The starting design is a 71-residue minibinder of two helices joined by a loop, and its target is a putative helix-turn-helix domain protein from Sporomusa. All structures and binding outcomes here come from prediction, and none has been measured.

Target: MATFQERFNMLFDDSDLSQEEFGAKVGASKFQIFNWRSGRGEPDSEMMKVIAKTFKVNSSWLLGETDIKTPFDAETALTPGEISPADLALIRKFKSLSPSKQKAIEILTSDNEQSAAIDK

Starting binder: SKLEKMREKLQKKKDKADAAKVERNALAFKILAGPDDEDILEALLKIHKEIDKMYDDMEKDLNKILAEERQ

Predicted structure:
């Protein structure tokens, strides 16, 4: 898995910001930014969360704990306590389908709101 | 009456949209049952958009019916 240093450098390079500008967005000095880019330490847990939120990435991804870069979104990703094992298995089966098959299912299941409005 | 004619026109459009959904669903099931095929997917996406346009048009007709009912 990529290190914090590698992933932080990806965010910094993609931002097109100076170290001073990047630091201003997260509340860090340009010297802190330089040190993190160079592998000289890591932000504390609060600063890690600020960086992840500011640049819209998953904080666990930034730490090198997962390959999933997109932030965890409670509205689109269900918590384990709210999903039955059967429902989770169904979600996994759907995700294993090709993009074309996923789109076909989405279209097949999309009708109810439009039809209900017109049927009145 | 005027309202009855407006409702009959809307129902005919709904019947056409229902027929288009049968064709759309046949394309979708063909994708699910076989190998991925870009031509079938393109046809599916096209008819999906056409059905959406049919519902947008029907929504306009429905709004005219509702406005007429208020008179």
């Amino acid at each position: 898995m990529a290190t914090f240093q590698e992933r932080f450098n990806m965010l910094f390079d993609d931002s097109d910001l100076s170290q001073e500008e990047f630091g201003a967005k997260v509340g860090a000095s340009k010297f802190q930014i330089f040190n993190w880019r160079s592998g000289r330490g890591e932000p504390d847990s609060e600063m890690m969360k600020v960086i992840a939120k500011t640049f819209k990435v998953n904080s666990s991804w930034l730490l090198g704990e997962t390959d999933i870069k997109t932030p965890f979104d409670a509205e689109t990703a269900l918590t384990p306590g709210e999903i039955s094992p059967a429902d989770l298995a169904l979600i996994r089966k759907f995700k294993s389908l090709s993009p074309s098959k996923q789109k076909a299912i989405e279209i097949l299941t999309s009708d109810n709101e439009q039809s209900a409005a017109i049927d009145k | 009456s005027k309202l009855e004619k407006m409702r009959e026109k809307l129902q005919k459009k709904k019947d056409k949209a229902d027929a288009a959904k049968v064709e759309r669903n046949a394309l979708a099931f063909k994708i699910l049952a076989g190998p991925d095929d870009e031509d079938i997917l393109e046809a599916l996406l096209k008819i999906h958009k056409e059905i959406d346009k049919m519902y947008d048009d029907m929504e306009k007709d429905l709004n005219k019916i509702l406005a007429e009912e208020r008179q």

The binder lies along the target's C-terminal region. Its Ala28, Ile31, Leu32 and Leu44 gather around target Ala104, while its Tyr55, Met58 and Leu62 cover target Ile118. Binder Lys14, Arg24 and Asp36 form salt bridges with target Asp119, Asp111 and Lys101, respectively. This design is the first incumbent, the running best on which each trial builds.

## Trial 1

K21F, L32I and Y55W lower predicted affinity. In the incumbent, Lys21 hydrogen-bonds to target Ser115, Leu32 rests against target Lys101, Ala104 and Ile105, and Tyr55 meets target Gln114, Ser115 and Ile118. Phenylalanine cannot make that hydrogen bond, and the other substitutions reshape packing surfaces. The variant has no reliable placement, so its new contacts are unknown.

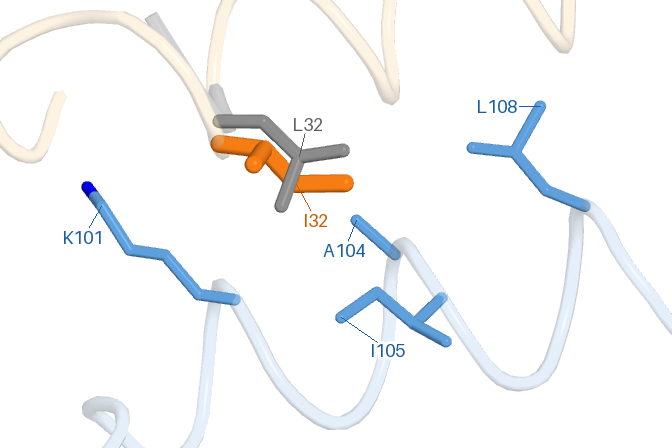
L32I overlaid on the incumbent's pose near target Lys101, Ala104 and Ile105, with the old side chain gray, the new one orange and target residues blue. Dashes in these pictures mark polar contacts in a single prediction; some don't hold up in repeat predictions, and the text doesn't count them.

## Trial 2

With R24Y, I31L and L32Y, predicted affinity is lower. Tyrosine cannot keep Arg24's salt bridge to target Asp111, and a ring at binder position 32 may crowd the patch around target Ala104 that Ile31 also occupies. Both explanations are tentative, since the complex is poorly defined.

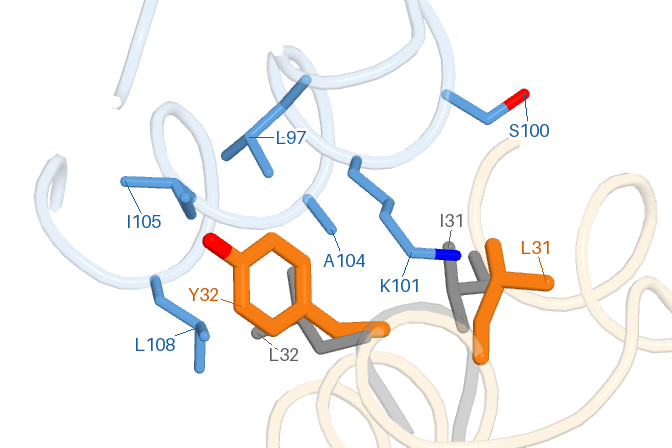
L32Y and I31L overlaid on the incumbent's pose near target Lys101, Ala104 and Leu108.

## Trial 3

K21M, D52S and R70K give lower predicted affinity. On helix 2, Asp52 only grazes target Gln114 and Arg70 has no steady partner. Methionine's inability to replace Lys21's hydrogen bond to target Ser115 may matter, but no dependable pose emerges to check this.

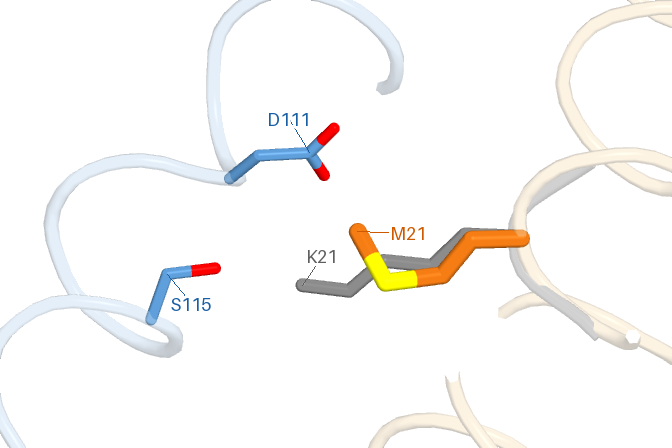
K21M beside target Asp111 and Ser115.

## Trial 4

After K14I, I31L and L41E, predicted affinity falls. Isoleucine removes the charge that pairs binder position 14 with target Asp119, leucine reshapes position 31 beside target Ala104, and glutamate puts a charge where Leu41 skims target Ser100. The variant's position is too uncertain to separate these effects.

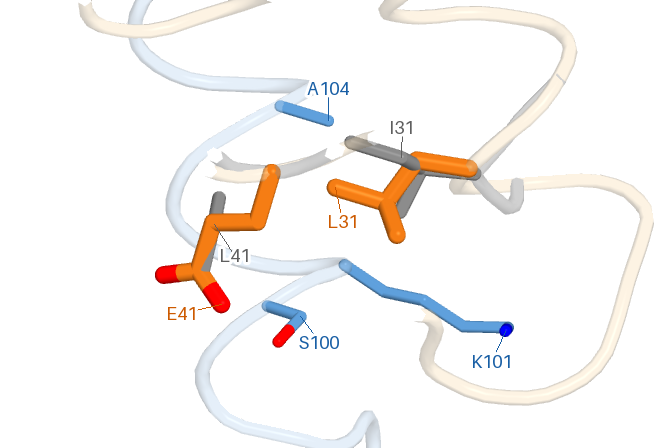
I31L and L41E overlaid on the incumbent's pose near target Ser100, Lys101 and Ala104.

## Trial 5

K21R, H48Q and L66R raise predicted affinity and are carried forward. Binder Arg21 trades the hydrogen bond to target Ser115 for a salt bridge with Asp111 and a hydrogen bond to Asp111's neighbour Asn112. Arginine's broad, charged tip suits such a polar patch and may explain the gain. Binder Gln48 touches target Ile107 more lightly than histidine did, and the previously unengaged position 66 now meets target Lys120 despite their like charges.

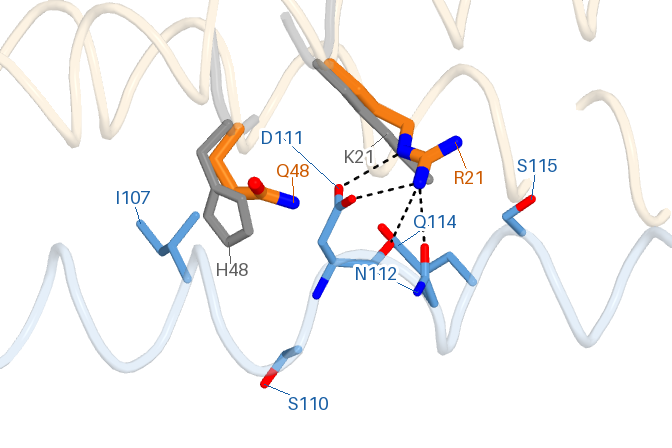
K21R and H48Q near target Ile107, Asp111, Asn112 and Gln114.

## Trial 6

Predicted affinity is lower with K9E, N25E and I51A. Binder Lys9 has no steady contact and Ile51 only brushes target Gln114, but Asn25 lies against target Leu108. Glutamate could be unwelcome beside that hydrophobic side chain, although the binder does not settle clearly enough to tell.

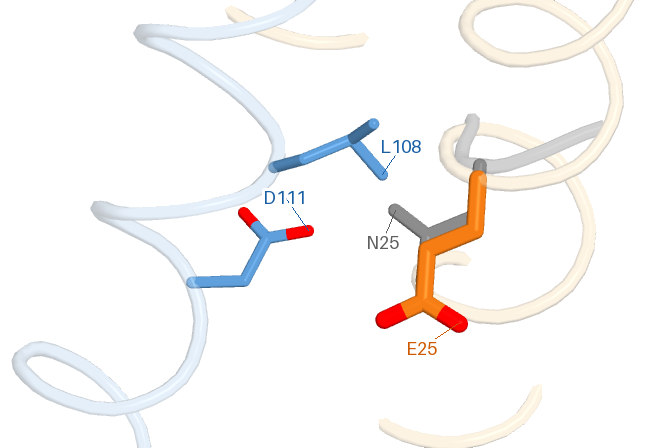
N25E beside target Leu108 and Asp111.

## Trial 7

R24K, D52V and R66F reduce predicted affinity. Binder Lys24 keeps the salt bridge to target Asp111 and adds a hydrogen bond to the backbone of target Ile107. Val52 loses aspartate's hydrogen bond to target Gln114, and Phe66 leaves target Lys120. Binder Ala28 and Leu62 also lose packing, so the losses may outweigh the new bond and the relief of charge repulsion.

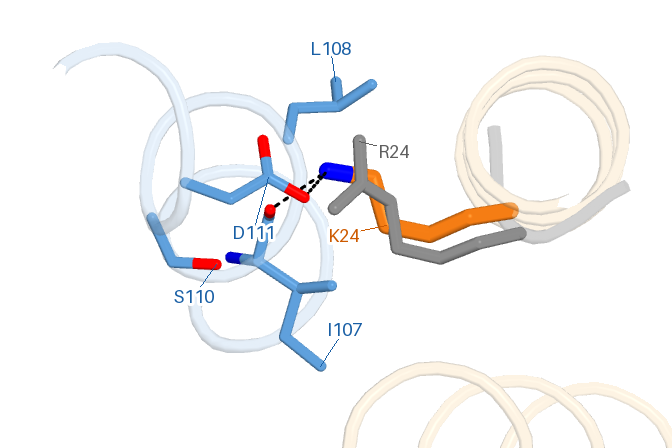
R24K near target Ile107 and Asp111.

## Trial 8

R7Y, I31L and E69Q bring predicted affinity down. Binder position 7 stays clear of the target. Leu31 keeps its backbone hydrogen bond to target Lys101, but of isoleucine's packing partners it retains only target Ser100. Neutral Gln69 gives up a salt bridge to target Lys120. Either loss could contribute; I31L has also appeared in earlier unfavorable variants, though never alone.

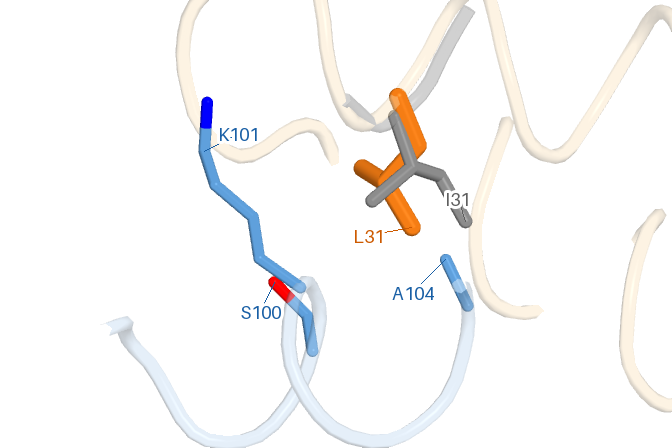
I31L beside target Ser100, Lys101 and Ala104.

## Trial 9

With L10R, L32N and E69R, predicted affinity is far lower. Arginine replaces a leucine that grazes target Ile118, polar asparagine replaces the leucine against target Ala104 and Ile105, and Arg69 reverses the charge that paired with target Lys120. Each is a plausible mismatch, but the variant cannot be placed with confidence.

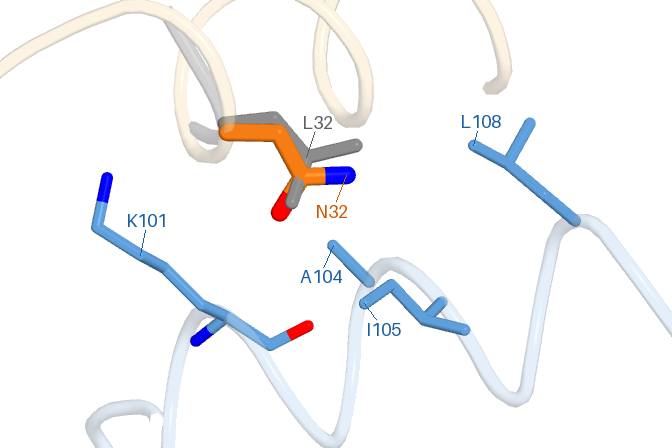
L32N near target Lys101, Ala104 and Ile105.

## Trial 10

K14Q, R21M and D36L yield higher predicted affinity and a new incumbent. The pose shifts. Binder position 14 leaves target Ile118 for target Arg40, where glutamine avoids the repulsion lysine would face. Met21 and Leu36 give up the salt bridges to target Asp111 and Lys101.

Meanwhile, binder Leu10 reaches target Phe34 and binder Asp18 pairs with target Arg40, so the gain may come from this new surface. Met21 also appeared in trial 3 with the opposite outcome, which suggests that context matters.

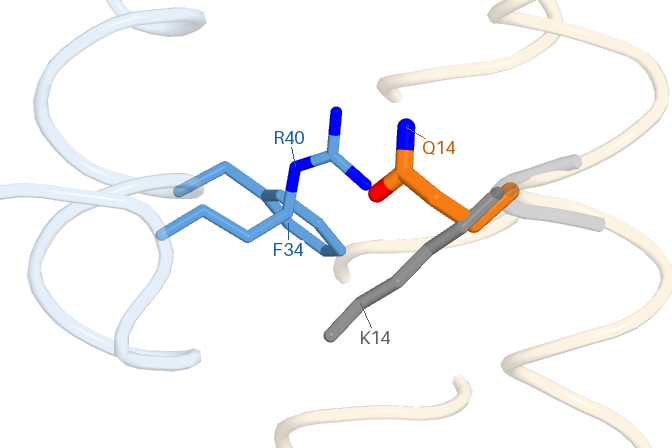
K14Q near target Phe34 and Arg40, with the old binder overlaid on the new pose.

## Trial 11

A28E, L32I and L36I lift predicted affinity, and the variant becomes the incumbent. None of the new residues touches the target steadily. Binder position 28 leaves target Ala104 and Leu108, position 32 leaves target Lys101, Ala104 and Ile105, and binder Arg24 and Asn25 disengage too.

These losses alone do not explain a gain. Possibly a glutamate in the old hydrophobic patch discourages that arrangement in favor of the target's N-terminal region, where binder Tyr55 now lies against target Phe31 and Phe34.

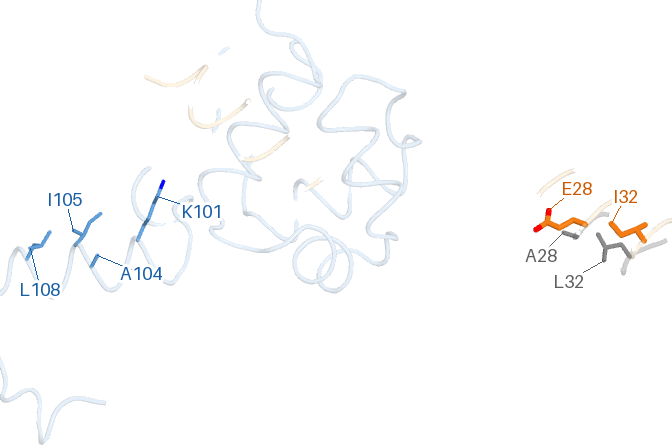
L32I and A28E with target Lys101, Ala104, Ile105 and Leu108.

## Trial 12

Y55S, N63Y and R70N send predicted affinity far lower. Serine lacks the ring that covers target Phe31 and Phe34, bulky tyrosine replaces Asn63's hydrogen-bonding amide at target Arg37, and asparagine cannot preserve Arg70's salt bridges to target Asp13 and Asp14. No trustworthy pose remains to show which matters most.

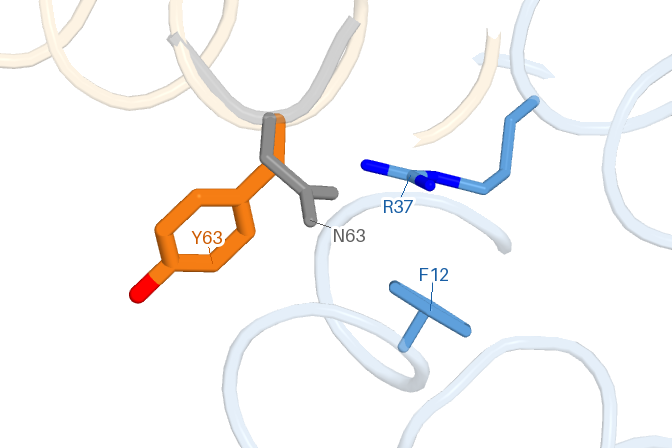
N63Y overlaid on the incumbent's pose near target Phe12 and Arg37.

## Trial 13

Predicted affinity drops sharply with A19K, I32L and R66L. Binder positions 19 and 32 are out of steady contact before and after. Leu66 still touches target Asn9 but loses the salt bridge to target Asp13, and binder Asp56 separates from target Lys30. New packing against target Phe31 does not compensate, which suggests that the charge pairs matter.

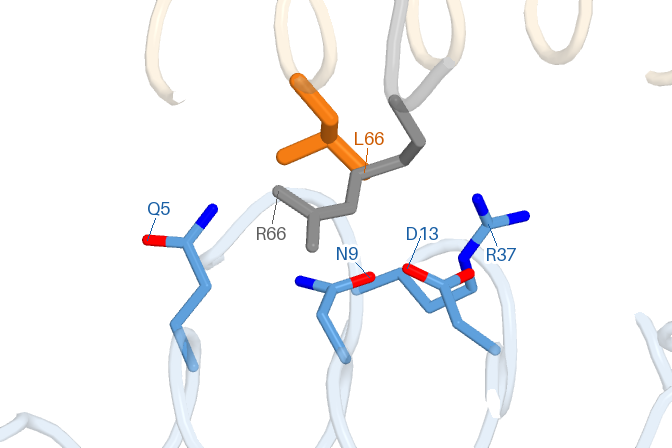
R66L near target Asn9, Asp13 and Arg37.

## Trial 14

L10I, Q48A and Y55F leave predicted affinity far lower. Binder Leu10 and Tyr55 both contact target Phe34, while Gln48 skims target Phe31. Changing leucine's branching and removing tyrosine's hydroxyl are modest alterations, so this aromatic patch may demand a close fit. Without a credible pose, the cause stays unresolved.

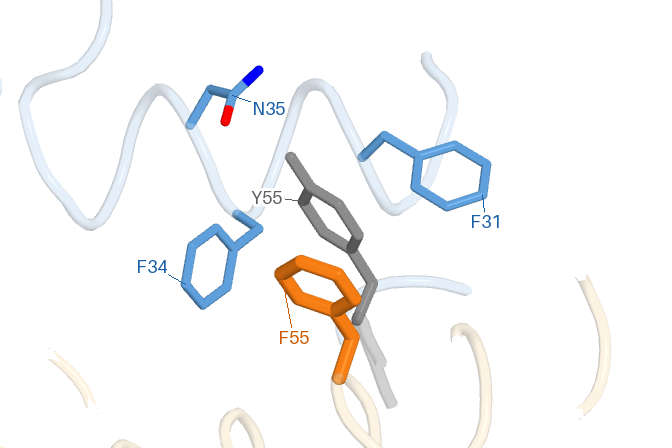
Y55F overlaid on the incumbent's pose near target Phe31, Phe34 and Asn35.

## Trial 15

With Q14I, L62T and R66L, predicted affinity falls steeply. Isoleucine removes the polar group near target Arg40, threonine offers less hydrophobic surface than Leu62 presents to target Phe34 and Arg37, and leucine cannot pair with target Asp13. The pose is uncertain, but a second large drop involving R66L supports a role for that charge without isolating it.

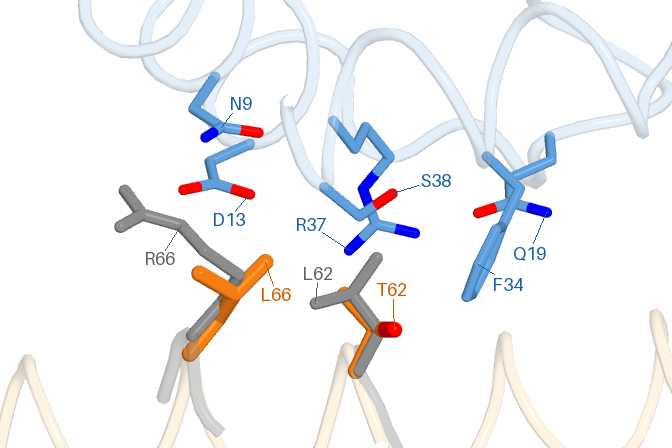
L62T and R66L overlaid on the incumbent's pose near target Asp13, Phe34 and Arg37.

## Trial 16

Q14Y, I51F and D56E make predicted affinity far lower. Rings replace binder Gln14 beside target Arg40 and binder Ile51 at the edge of target Phe31. Glu56 keeps the charge that pairs with target Lys30 but lengthens the side chain. Crowding is possible, though no well-defined complex confirms it.

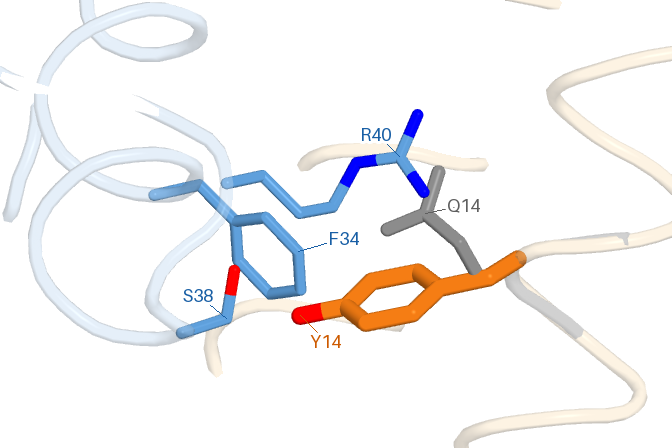
Q14Y overlaid on the incumbent's pose near target Phe34, Ser38 and Arg40.

## What the predictions favor

The best design comes from trial 11, with far higher predicted affinity than the start and a confidently modelled interface. It carries K14Q, K21M, A28E, L32I, D36I, H48Q and L66R.

Final binder: SKLEKMREKLQKKQDKADAAMVERNALEFKIIAGPIDEDILEALLKIQKEIDKMYDDMEKDLNKIRAEERQ

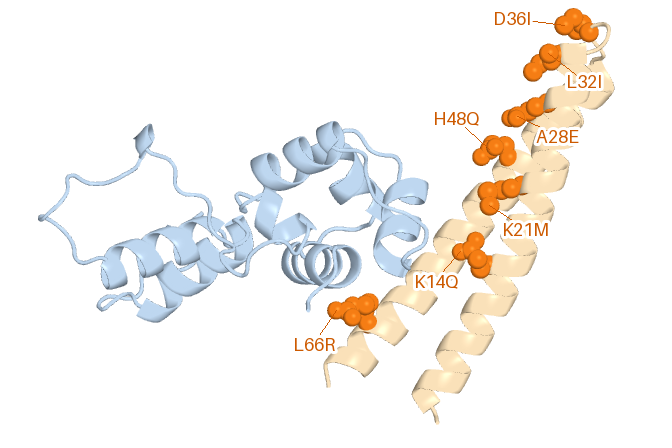
The final complex, with the target pale blue, the binder pale orange and side chains that differ from the start shown as orange spheres.

The predictions favor the target's N-terminal surface over the C-terminal region where the binder began. At its center, target Phe34 takes hydrophobic side chains from binder Leu10, Met58 and Leu62, along with the ring of Tyr55, which also covers target Phe31.

Around this core, the models favor complementary charges. Binder Arg66 and Arg70 meet target Asp13, with Arg70 also reaching target Asp14. Binder Asp52 and Asp56 pair with target Lys30, and binder Asp18 with target Arg40, against which binder Gln14 also rests. Hydrogen bonds join binder Glu59 to target Gln19 and binder Asn63 to target Arg37.

Since every trial combines substitutions, individual requirements remain inferences. The predictions argue against shrinking or reshaping the binder's core at positions 10, 55 and 62, removing positive charge at 66 or 70, and adding bulky rings at 14, 51 or 63.